The target is a ribosomal protein S18 acetylase RimI-like enzyme from Hyphomicrobiales: MEYLKATPEHDDILITHYLAIWNSYGTPPDHICFDARLKVHRFIEEGRQSRELATFIALDGATAAGSVSCQVHLSPYPDVLRQDVHKRGYIWSVFVEPAYRRQGISRLLTQLAVEHLRSVGCTAVVLHASEAGQPVYASLGFKPATEMRLTFGETSSEA

The starting design is a 63-residue minibinder: SEEQREEMKQILQDALNNLSAEQEKLMRQAKTASGAERKEKDALYAVKAEIFAELMEMLKKLQ

A model of the two together, with the target as the first chain:
């Protein structure tokens, strides 16, 4: 297994893995925007330019076994704290191909993402864990933080 | 590429240095902790040490 930091040449892997996460939630295909791949590609390009976005990939020869993406976290509220005491990183798109699961791949990829975020000056790292991912993140020292959610009506896209 | 390989070596070396420092801090905290806090520190130390060993093997494969 080879681990590397993605370059733009790997963008199709990142895009495919991100969309696979939504598929794994049982998301109906008609809920996905027709231009979804373009949207993800633009998000990645902009993120590299302005949010210190990085992705780490695990390769088994030519096969992308898994990937993890991360970036500096932009707050949806005014950012009034100094960055040397408050700069959050966000980990997203944690995906490991089904055939490669339970081999510690997501744990190693997550650690590499944490290290990238530390290296760009983040003081903390945040993620939204799936139920399956919670033991992995807890083992790395992540502590639960509560997001509260109010859903309007019934939907299958909620995890 | 050789540039990607050298970048990955540097990432791994920095990770190993930080994990070593984290393990030292956890060991100090565990010495002054008791009960559930000590057990939590010991468990986290063990996980960080395991990751350190795995990242060291990655680094060896790149050299």
């Amino acid at each position: 297994m080879e681990y590397l930091k993605a370059t733009p040449e790997h963008d199709d892997i990142l895009i495919t893995h991100y969309l696979a996460i939504w598929n794994s939630y049982g998301t109906p295909p008609d809920h996905i925007c027709f231009d979804a791949r373009l949207k993800v590609h633009r998000f990645i390009e902009e993120g590299r330019q302005s949010r210190e976005l990085a992705t780490f990939i695990a390769l088994d020869g030519a096969t992308a076994a898994g990937s993890v993406s991360c970036q500096v976290h932009l707050s949806p509220y005014p950012d009034v704290l100094r960055q040397d005491v408050h700069k959050r990183g966000y980990i997203w798109s944690v995906f490991v191909e089904p055939a490669y699961r339970r081999q510690g791949i997501s744990r190693l990829l997550t650690q590499l993402a944490v290290e990238h975020l530390r290296s760009v000056g983040c003081t903390a790292v945040v993620l939204h864990a799936s139920e399956a991912g919670q033991p992995v993140y807890a083992s790395l020292g992540f502590k639960p933080a509560t997001e509260m959610r109010l859903t309007f009506g019934e939907t299958s896209s909620e995890a | 590429s050789e540039e990607q390989r050298e970048e990955m070596k540097q990432i791994l070396q920095d990770a190993l240095n930080n994990l070593s420092a984290e393990q030292e801090k956890l060991m100090r905290q565990a010495k002054t902790a008791s009960g559930a806090e000590r057990k939590e520190k010991d468990a986290l130390y063990a996980v960080k040490a395991e990751i350190f060993a795995e990242l060291m093997e990655m680094l060896k494969k790149l050299q």

The site combines target strand residues Tyr3, Leu4, Lys5 and Phe56, a helical face running from Arg107 to Arg118, and the stretch from Ala138 to Lys143. Leu108 and Leu112 offer hydrophobic surface, with charged side chains nearby. Two binder helices cover it: the first contributes residues including Met8, Ile11 and Glu22, and the second contributes Leu44, Ile51 and Met58. All structures and binding outcomes here are computed predictions, with no experimental support.

Each variant is compared with the template, meaning the best design so far.

## Variant 1

The variant is p.Glu7Gln + p.Met8Leu + p.Glu22Gln + p.Leu44Val, and its predicted classification is affinity-reducing. In the template, binder Glu7 and Glu22 form salt bridges with target Lys5 and Arg118, while binder Met8 rests against target Tyr3, Leu4 and Leu112. Neutral glutamines cannot keep those bridges, which may contribute, but the variant cannot be placed reliably, so its contacts are unknown.

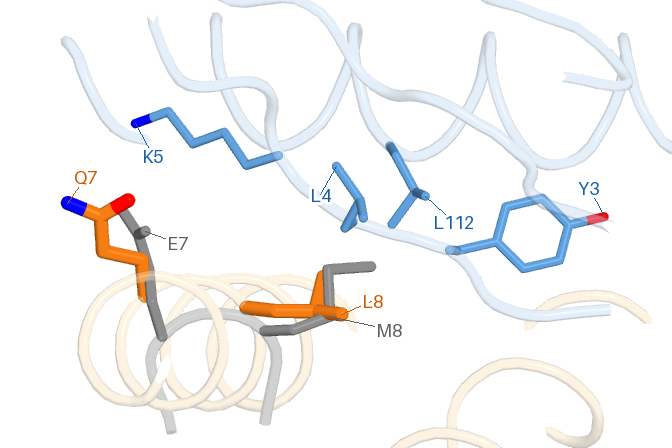
Binder p.Met8Leu and p.Glu7Gln are shown with old side chains in gray, new ones in orange, and target Tyr3, Leu4, Lys5 and Leu112 in blue. Only one of the repeated predictions is pictured each time, with dashes for its possible hydrogen bonds; the description keeps to bonds found in a majority of the models.

## Variant 2

The predicted effect of p.Glu7Phe + p.Ile11Ala + p.Leu12Phe + p.Glu22Leu is weaker binding. The same two acids disappear, and alanine removes most of the binder Ile11 side chain that lies against target Lys5 and Phe56. Losing both charge pairing and packing is a plausible cause, though again no dependable pose emerges.

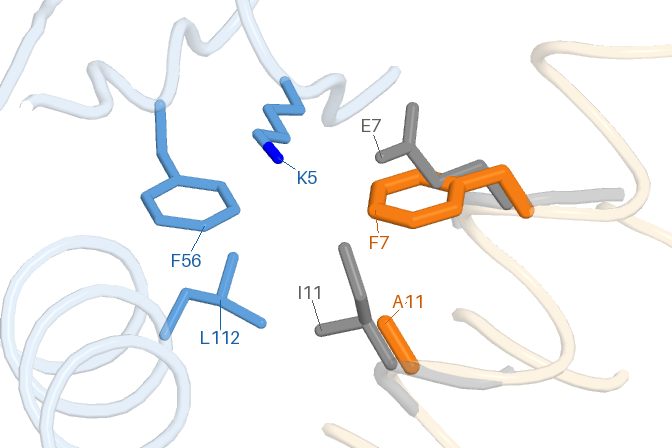
Binder p.Ile11Ala and p.Glu7Phe are overlaid on the template pose beside target Lys5, Phe56 and Leu112.

## Variant 3

Here p.Glu22Asp is evaluated, and the result is a tighter predicted binder than the template. The shorter acid keeps the salt bridge to target Arg118 but sits near negatively charged target Glu115. Binder Lys48 also loses its hydrogen bond to the target Leu140 backbone and approaches the like charge of Arg118. These contacts do not explain the gain. Asp22 is carried forward.

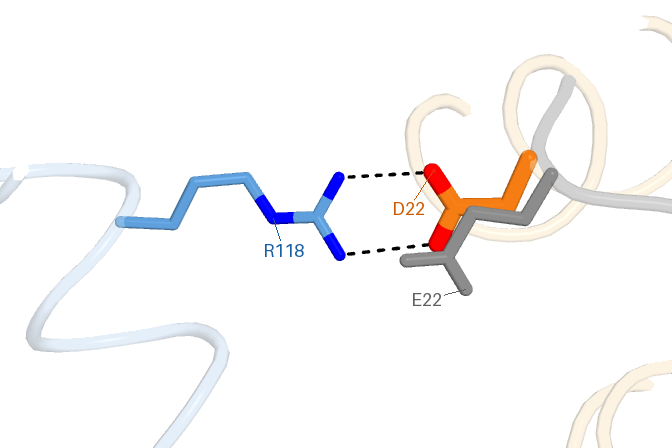
Binder p.Glu22Asp is shown beside target Arg118.

## Variant 4

Computationally, the binder carrying p.Leu44Ile + p.Leu55Phe binds far more favorably than the template. On the second helix, Leu55 only grazes target Leu108 and Leu112, whereas Phe55 packs against Gln111 and Leu112. Binder Ile44 keeps the contact with target Gly141 and gives up Leu140.

Target Gln111 also gains packing from binder Leu19 and a hydrogen bond from binder Lys48. Against that, binder Glu54 loses its bridge to target Arg107, and binder Lys41 nears target Lys143. The larger ring plausibly fills underused space, although the two substitutions are not separated here. Both join the template.

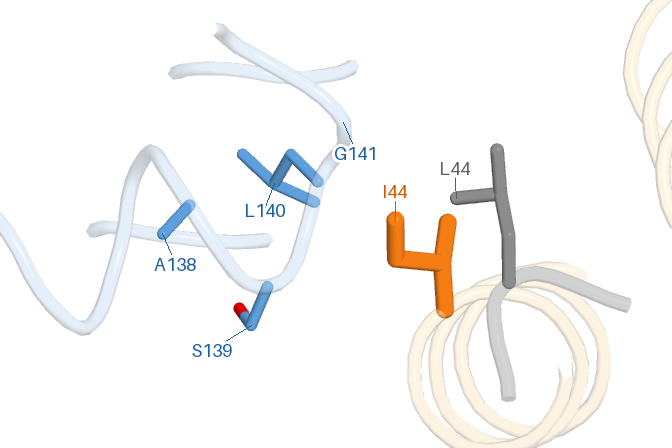
Binder p.Leu44Ile is shown with target Ala138, Ser139, Leu140 and Gly141.

## Variant 5

In the p.Ile11Phe + p.Gln23Glu variant, modelled binding is much weaker than in the template. The binder adopts a different pose: Phe11 has no stable partner, where Ile11 meets target Lys5 and Phe56. Binder position 23, previously unengaged, now touches target Phe34 and forms a salt bridge with target Arg37. The ring may fit poorly, or the new acid may favor another placement.

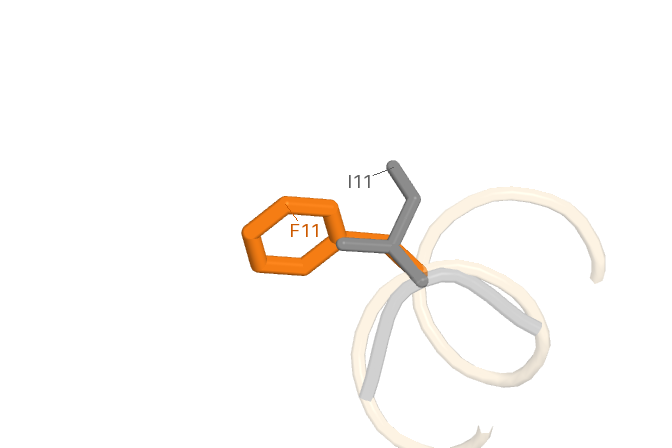
Binder p.Ile11Phe is shown with the old binder superimposed on the new pose.

## Variant 6

If the template is edited by p.Asp22Glu + p.Val47Met, it is expected to bind less strongly. Either acid at position 22 pairs with target Arg118 and lies near target Glu115. Binder Met47 keeps valine's contact with target Ser139 and also reaches Arg107, so an added contact is no guarantee of improvement. Undoing the earlier gain at position 22 may account for the decline.

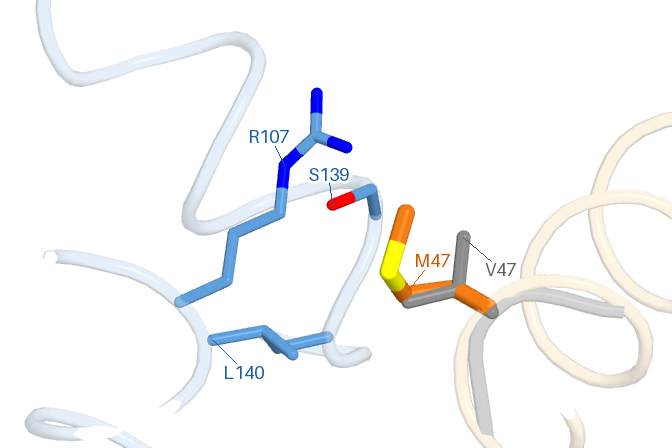
Binder p.Val47Met is shown with target Arg107, Ser139 and Leu140.

## Variant 7

The substitution p.Leu19Arg is predicted to be strongly affinity-reducing. Binder Leu19, on the first helix, leans on target Gln111, and with arginine there the complex has no reliable arrangement. A long, charged side chain probably cannot reproduce leucine's compact nonpolar packing.

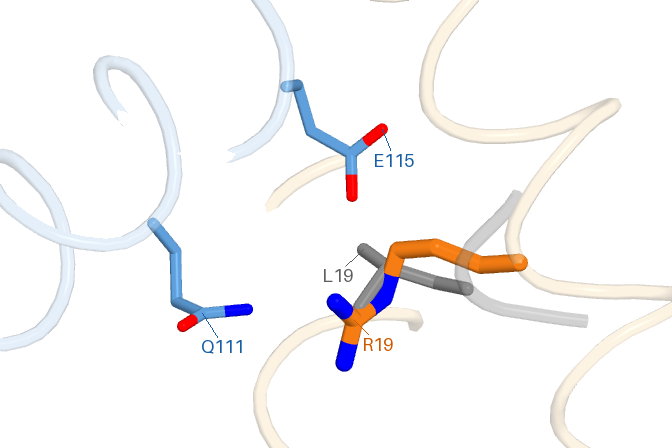
Binder p.Leu19Arg appears beside target Gln111 and Glu115.

## Variant 8

With p.Lys61Arg, predicted binding gets neither appreciably stronger nor weaker. Lys61, near the binder's C-terminus, has no persistent target contact, and arginine only brushes target Met1. Keeping the charge at a peripheral position seems to matter little, and the template retains lysine.

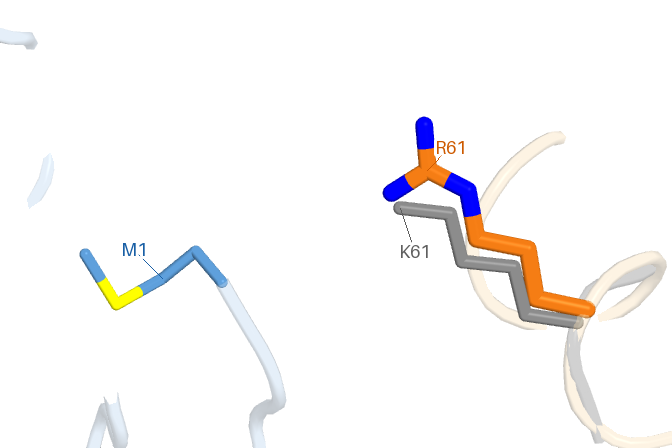
Binder p.Lys61Arg appears beside target Met1.

## Variant 9

Evaluating p.Leu19Gln gives a looser predicted binder than the template. Glutamine loses the packing against target Gln111, and the design declines even though binder Lys48 is no longer close to target Arg118. Both polar replacements for Leu19 fare worse, suggesting that the position needs hydrophobic character. A polar partner like Gln111 still has methylene groups to pack against.

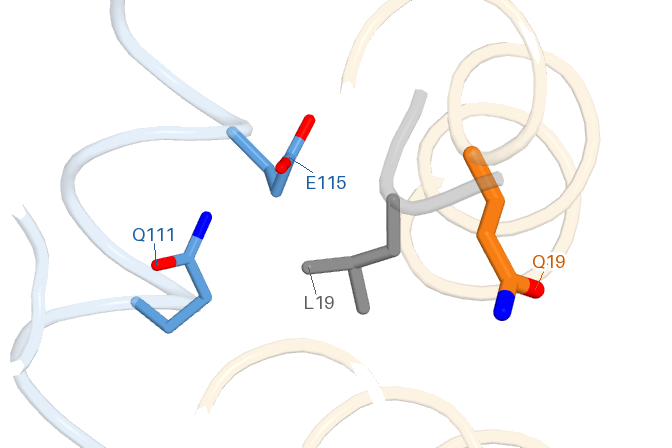
Binder p.Leu19Gln is shown with target Gln111 and Glu115.

## Variant 10

Computationally, p.Lys25Glu + p.Phe55Leu binds far less favorably than the template. No convincing pose is found. Binder Lys25 has no lasting target contact in the template, while Phe55 lies against target Gln111 and Leu112. Loss of the ring is therefore the likelier cause, though this pair cannot exclude an effect of the charge reversal.

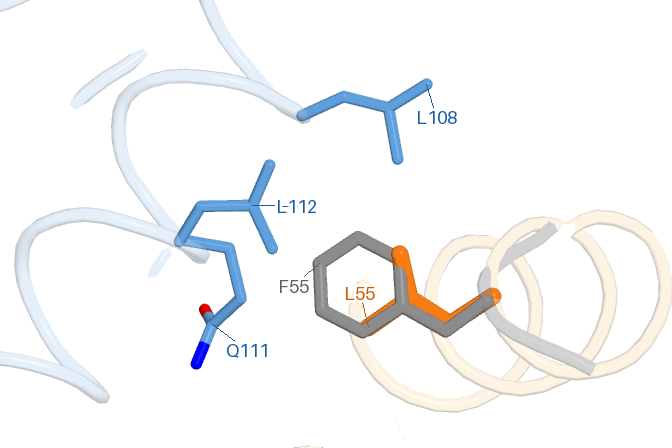
Binder p.Phe55Leu is shown with target Leu108, Gln111 and Leu112.

## Variant 11

In the p.Leu19Pro + p.Glu50Asp variant, predicted binding is much weaker than in the template. The substitutions affect binder Leu19's packing with target Gln111 and binder Glu50's salt bridge to target Arg107. Proline lacks a backbone amide hydrogen and may distort the first helix, while aspartate has less reach. The pose is too uncertain to check either idea.

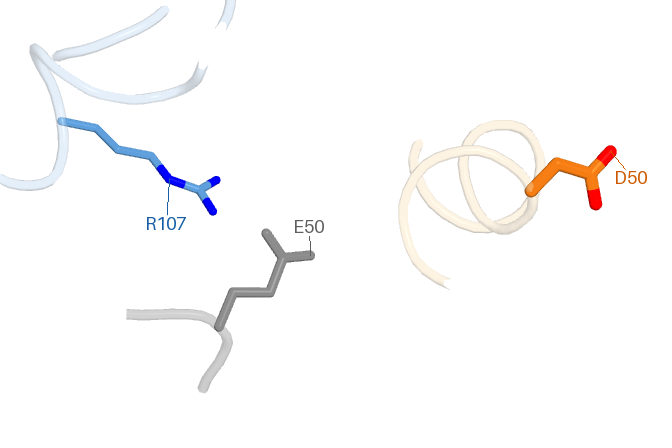
Binder p.Glu50Asp is overlaid on the template pose beside target Arg107.

## Variant 12

Edited by p.Glu3Ala + p.Asn17Lys + p.Lys25Glu + p.Arg38Lys, the binder is expected to bind more strongly. None of these positions holds a target contact before or after, so the interface offers no direct explanation. Helix propensity or surface charge could contribute. All four enter the template, and the tolerance of Glu25 here points further toward the loss of Phe55 as the problem in variant 10.

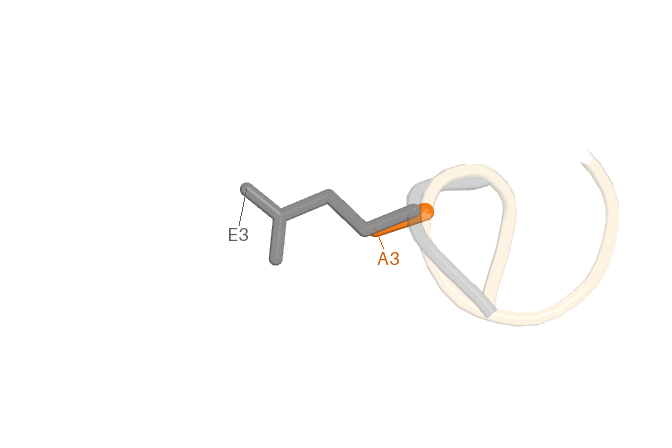
Binder p.Glu3Ala is shown with no target residue near enough to draw.

## Variant 13

For p.Met8Tyr + p.Met58Leu, the computed classification is strongly affinity-reducing. Binder Met8 spans target Tyr3, Leu4 and Leu112. Tyrosine keeps only Tyr3, adding a hydrogen bond to its backbone. Binder Leu58 also keeps target Tyr3 but loses Leu108. The new hydrogen bond apparently cannot make up for the packing that the flexible methionines provide.

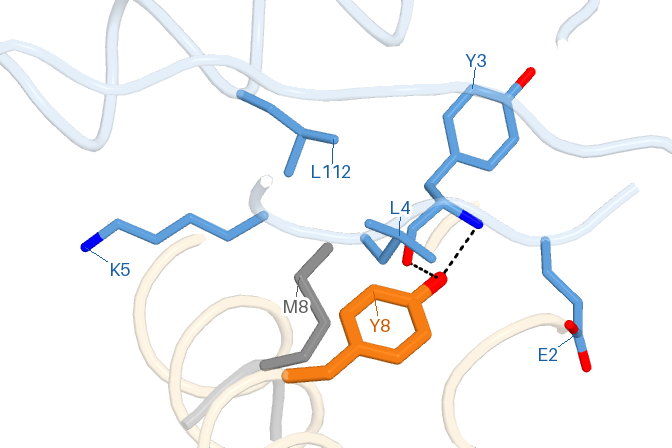
Binder p.Met8Tyr is shown with target Glu2, Tyr3, Leu4, Lys5 and Leu112.

## Variant 14

The expected effect of p.Ala15Gly + p.Ile44Tyr + p.Ile51Thr + p.Phe55Met is much weaker binding. In this template, binder Ile51 covers target Arg107, Leu108 and Gln111, and binder Phe55 covers Leu108, Gln111 and Leu112. Thr51 hydrogen-bonds to Arg107 but loses Leu108, and Met55 merely skims the surface.

Binder Gly15 hardly reaches target Glu115, alanine's packing partner, while Tyr44 stays on target Gly141. Thinner central packing probably outweighs gains such as the restored bridge from binder Glu54 to target Arg107, but no single substitution can be blamed.

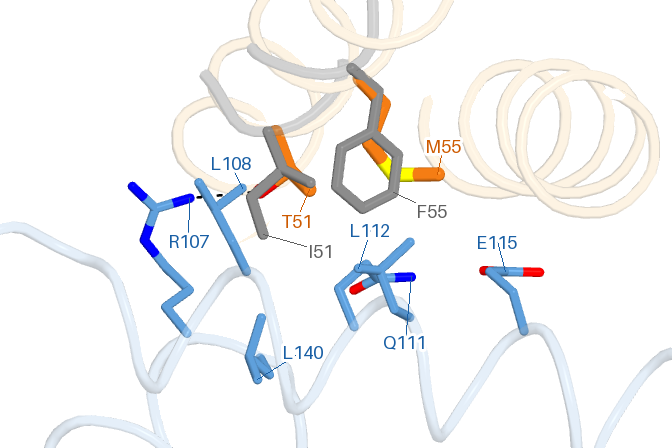
Binder p.Ile51Thr and p.Phe55Met face target Arg107, Leu108, Gln111, Leu112, Glu115 and Leu140.

## Variant 15

The combination p.Glu40Trp + p.Glu50Asp + p.Ile51Val + p.Glu54Ile yields a looser predicted binder than the template. Binder Trp40 trades a salt bridge with target Lys143 for packing against Gly141 and Lys143, and binder Asp50 loses the bridge to target Arg107. Val51 and Ile54 keep their predecessors' partners, making the lost charge pairs the most visible explanation.

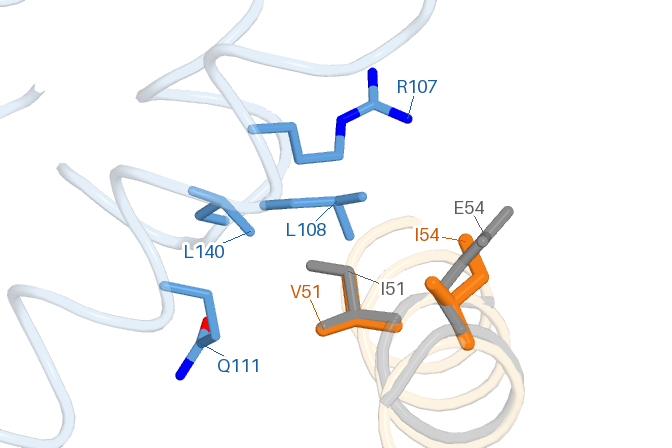
Binder p.Ile51Val and p.Glu54Ile face target Arg107, Leu108, Gln111 and Leu140.

## Variant 16

In the computed comparison, p.Ile44Leu + p.Phe55Leu binds less favorably than the template. This reverses variant 4. Binder Leu44 regains target Leu140, but Leu55 makes only glancing contact with target Leu112. Binder Leu19 and Val47 also lose target Gln111 and Arg107, respectively, suggesting that the Ile44 and Phe55 pair supports packing beyond its own positions.

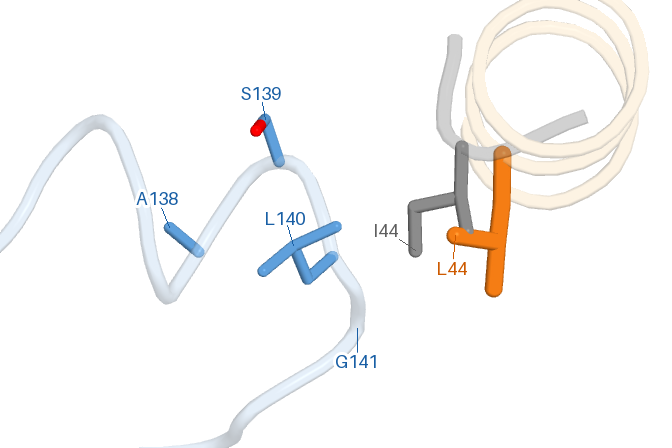
Binder p.Ile44Leu is shown with target Ala138, Ser139, Leu140 and Gly141.

## Variant 17

In the p.Glu57Ala variant, modelled binding is about as strong as in the template. Neither side chain engages the target consistently, even though neighboring binder Met58 does, a reminder that adjacent helix residues point in different directions. The template keeps Glu57.

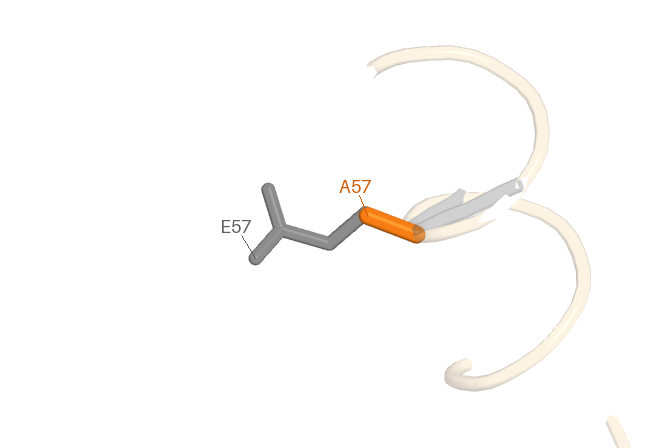
Binder p.Glu57Ala is shown with no target residue within drawing range.

## Variant 18

If given p.Lys41Asp + p.Met58Ala, the binder is predicted to bind less strongly. Binder Asp41 removes a positive charge near target Lys143 but forms no salt bridge in return. Binder Ala58 loses methionine's contacts with target Tyr3 and Leu108. That lost packing probably costs more than any relief of repulsion gains.

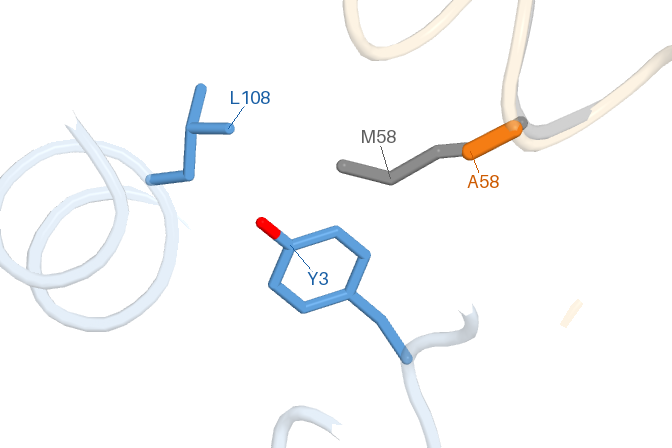
Binder p.Met58Ala appears beside target Tyr3 and Leu108.

## Variant 19

The pair p.Glu54Asp + p.Met58Leu is predicted to be roughly affinity-neutral. Binder Asp54 still touches target Leu108, while Leu58 keeps target Tyr3 and gives up Leu108. Leucine thus seems adequate at position 58 in this setting, which makes Tyr8 the likelier source of the large loss in variant 13. Neither substitution is carried forward.

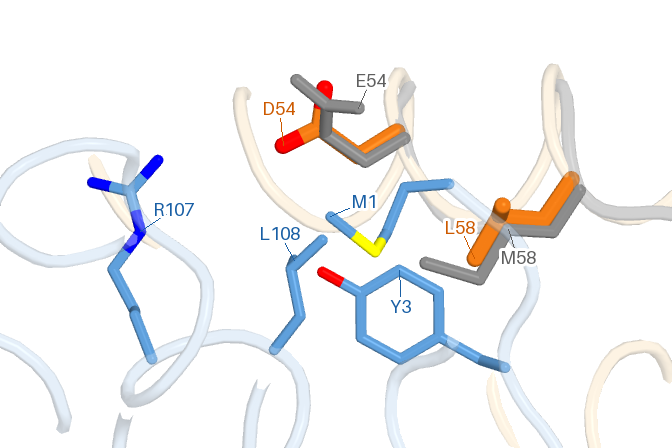
Binder p.Met58Leu and p.Glu54Asp are shown with target Met1, Tyr3, Arg107 and Leu108.

## The resulting design and what the site favors

The best design overall is variant 12: SEAQREEMKQILQDALKNLSADQEELMRQAKTASGAEKKEKDAIYAVKAEIFAEFMEMLKKLQ

It carries p.Glu3Ala + p.Asn17Lys + p.Glu22Asp + p.Lys25Glu + p.Arg38Lys + p.Leu44Ile + p.Leu55Phe. Its predicted binding is far better than that of the starting design, and its interface is modelled with confidence.

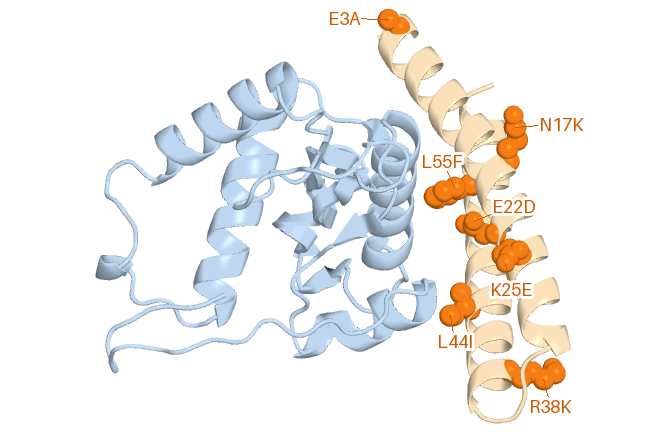
The final complex shows the target in pale blue and the binder in pale orange, with side chains that differ from the start as orange spheres.

The predictions favor a well-filled hydrophobic center over target Leu108, Gln111 and Leu112, supplied by binder Phe55, Ile51 and Leu19, with Ile44 alongside on target Gly141. Toward the target's strands, they favor flexible Met8, aliphatic Ile11, and methionine or possibly leucine at binder position 58. Of these, only Leu19 is tested alone, so the other preferences are inferred from combinations.

Around that center, the favored designs keep binder acids at positions 7, 22, 40 and 50, opposite target Lys5, Arg118, Lys143 and Arg107, respectively. Length appears to matter: aspartate is preferred at 22, whereas glutamate makes the bridge at 50. Binder positions 57 and 61 tolerate the substitutions tried.

The predictions disfavor polar residues or proline at binder position 19, and combinations that put aromatic rings at 8 or 11, shrink the central side chains, cut position 58 back to alanine, or remove the surrounding salt bridges.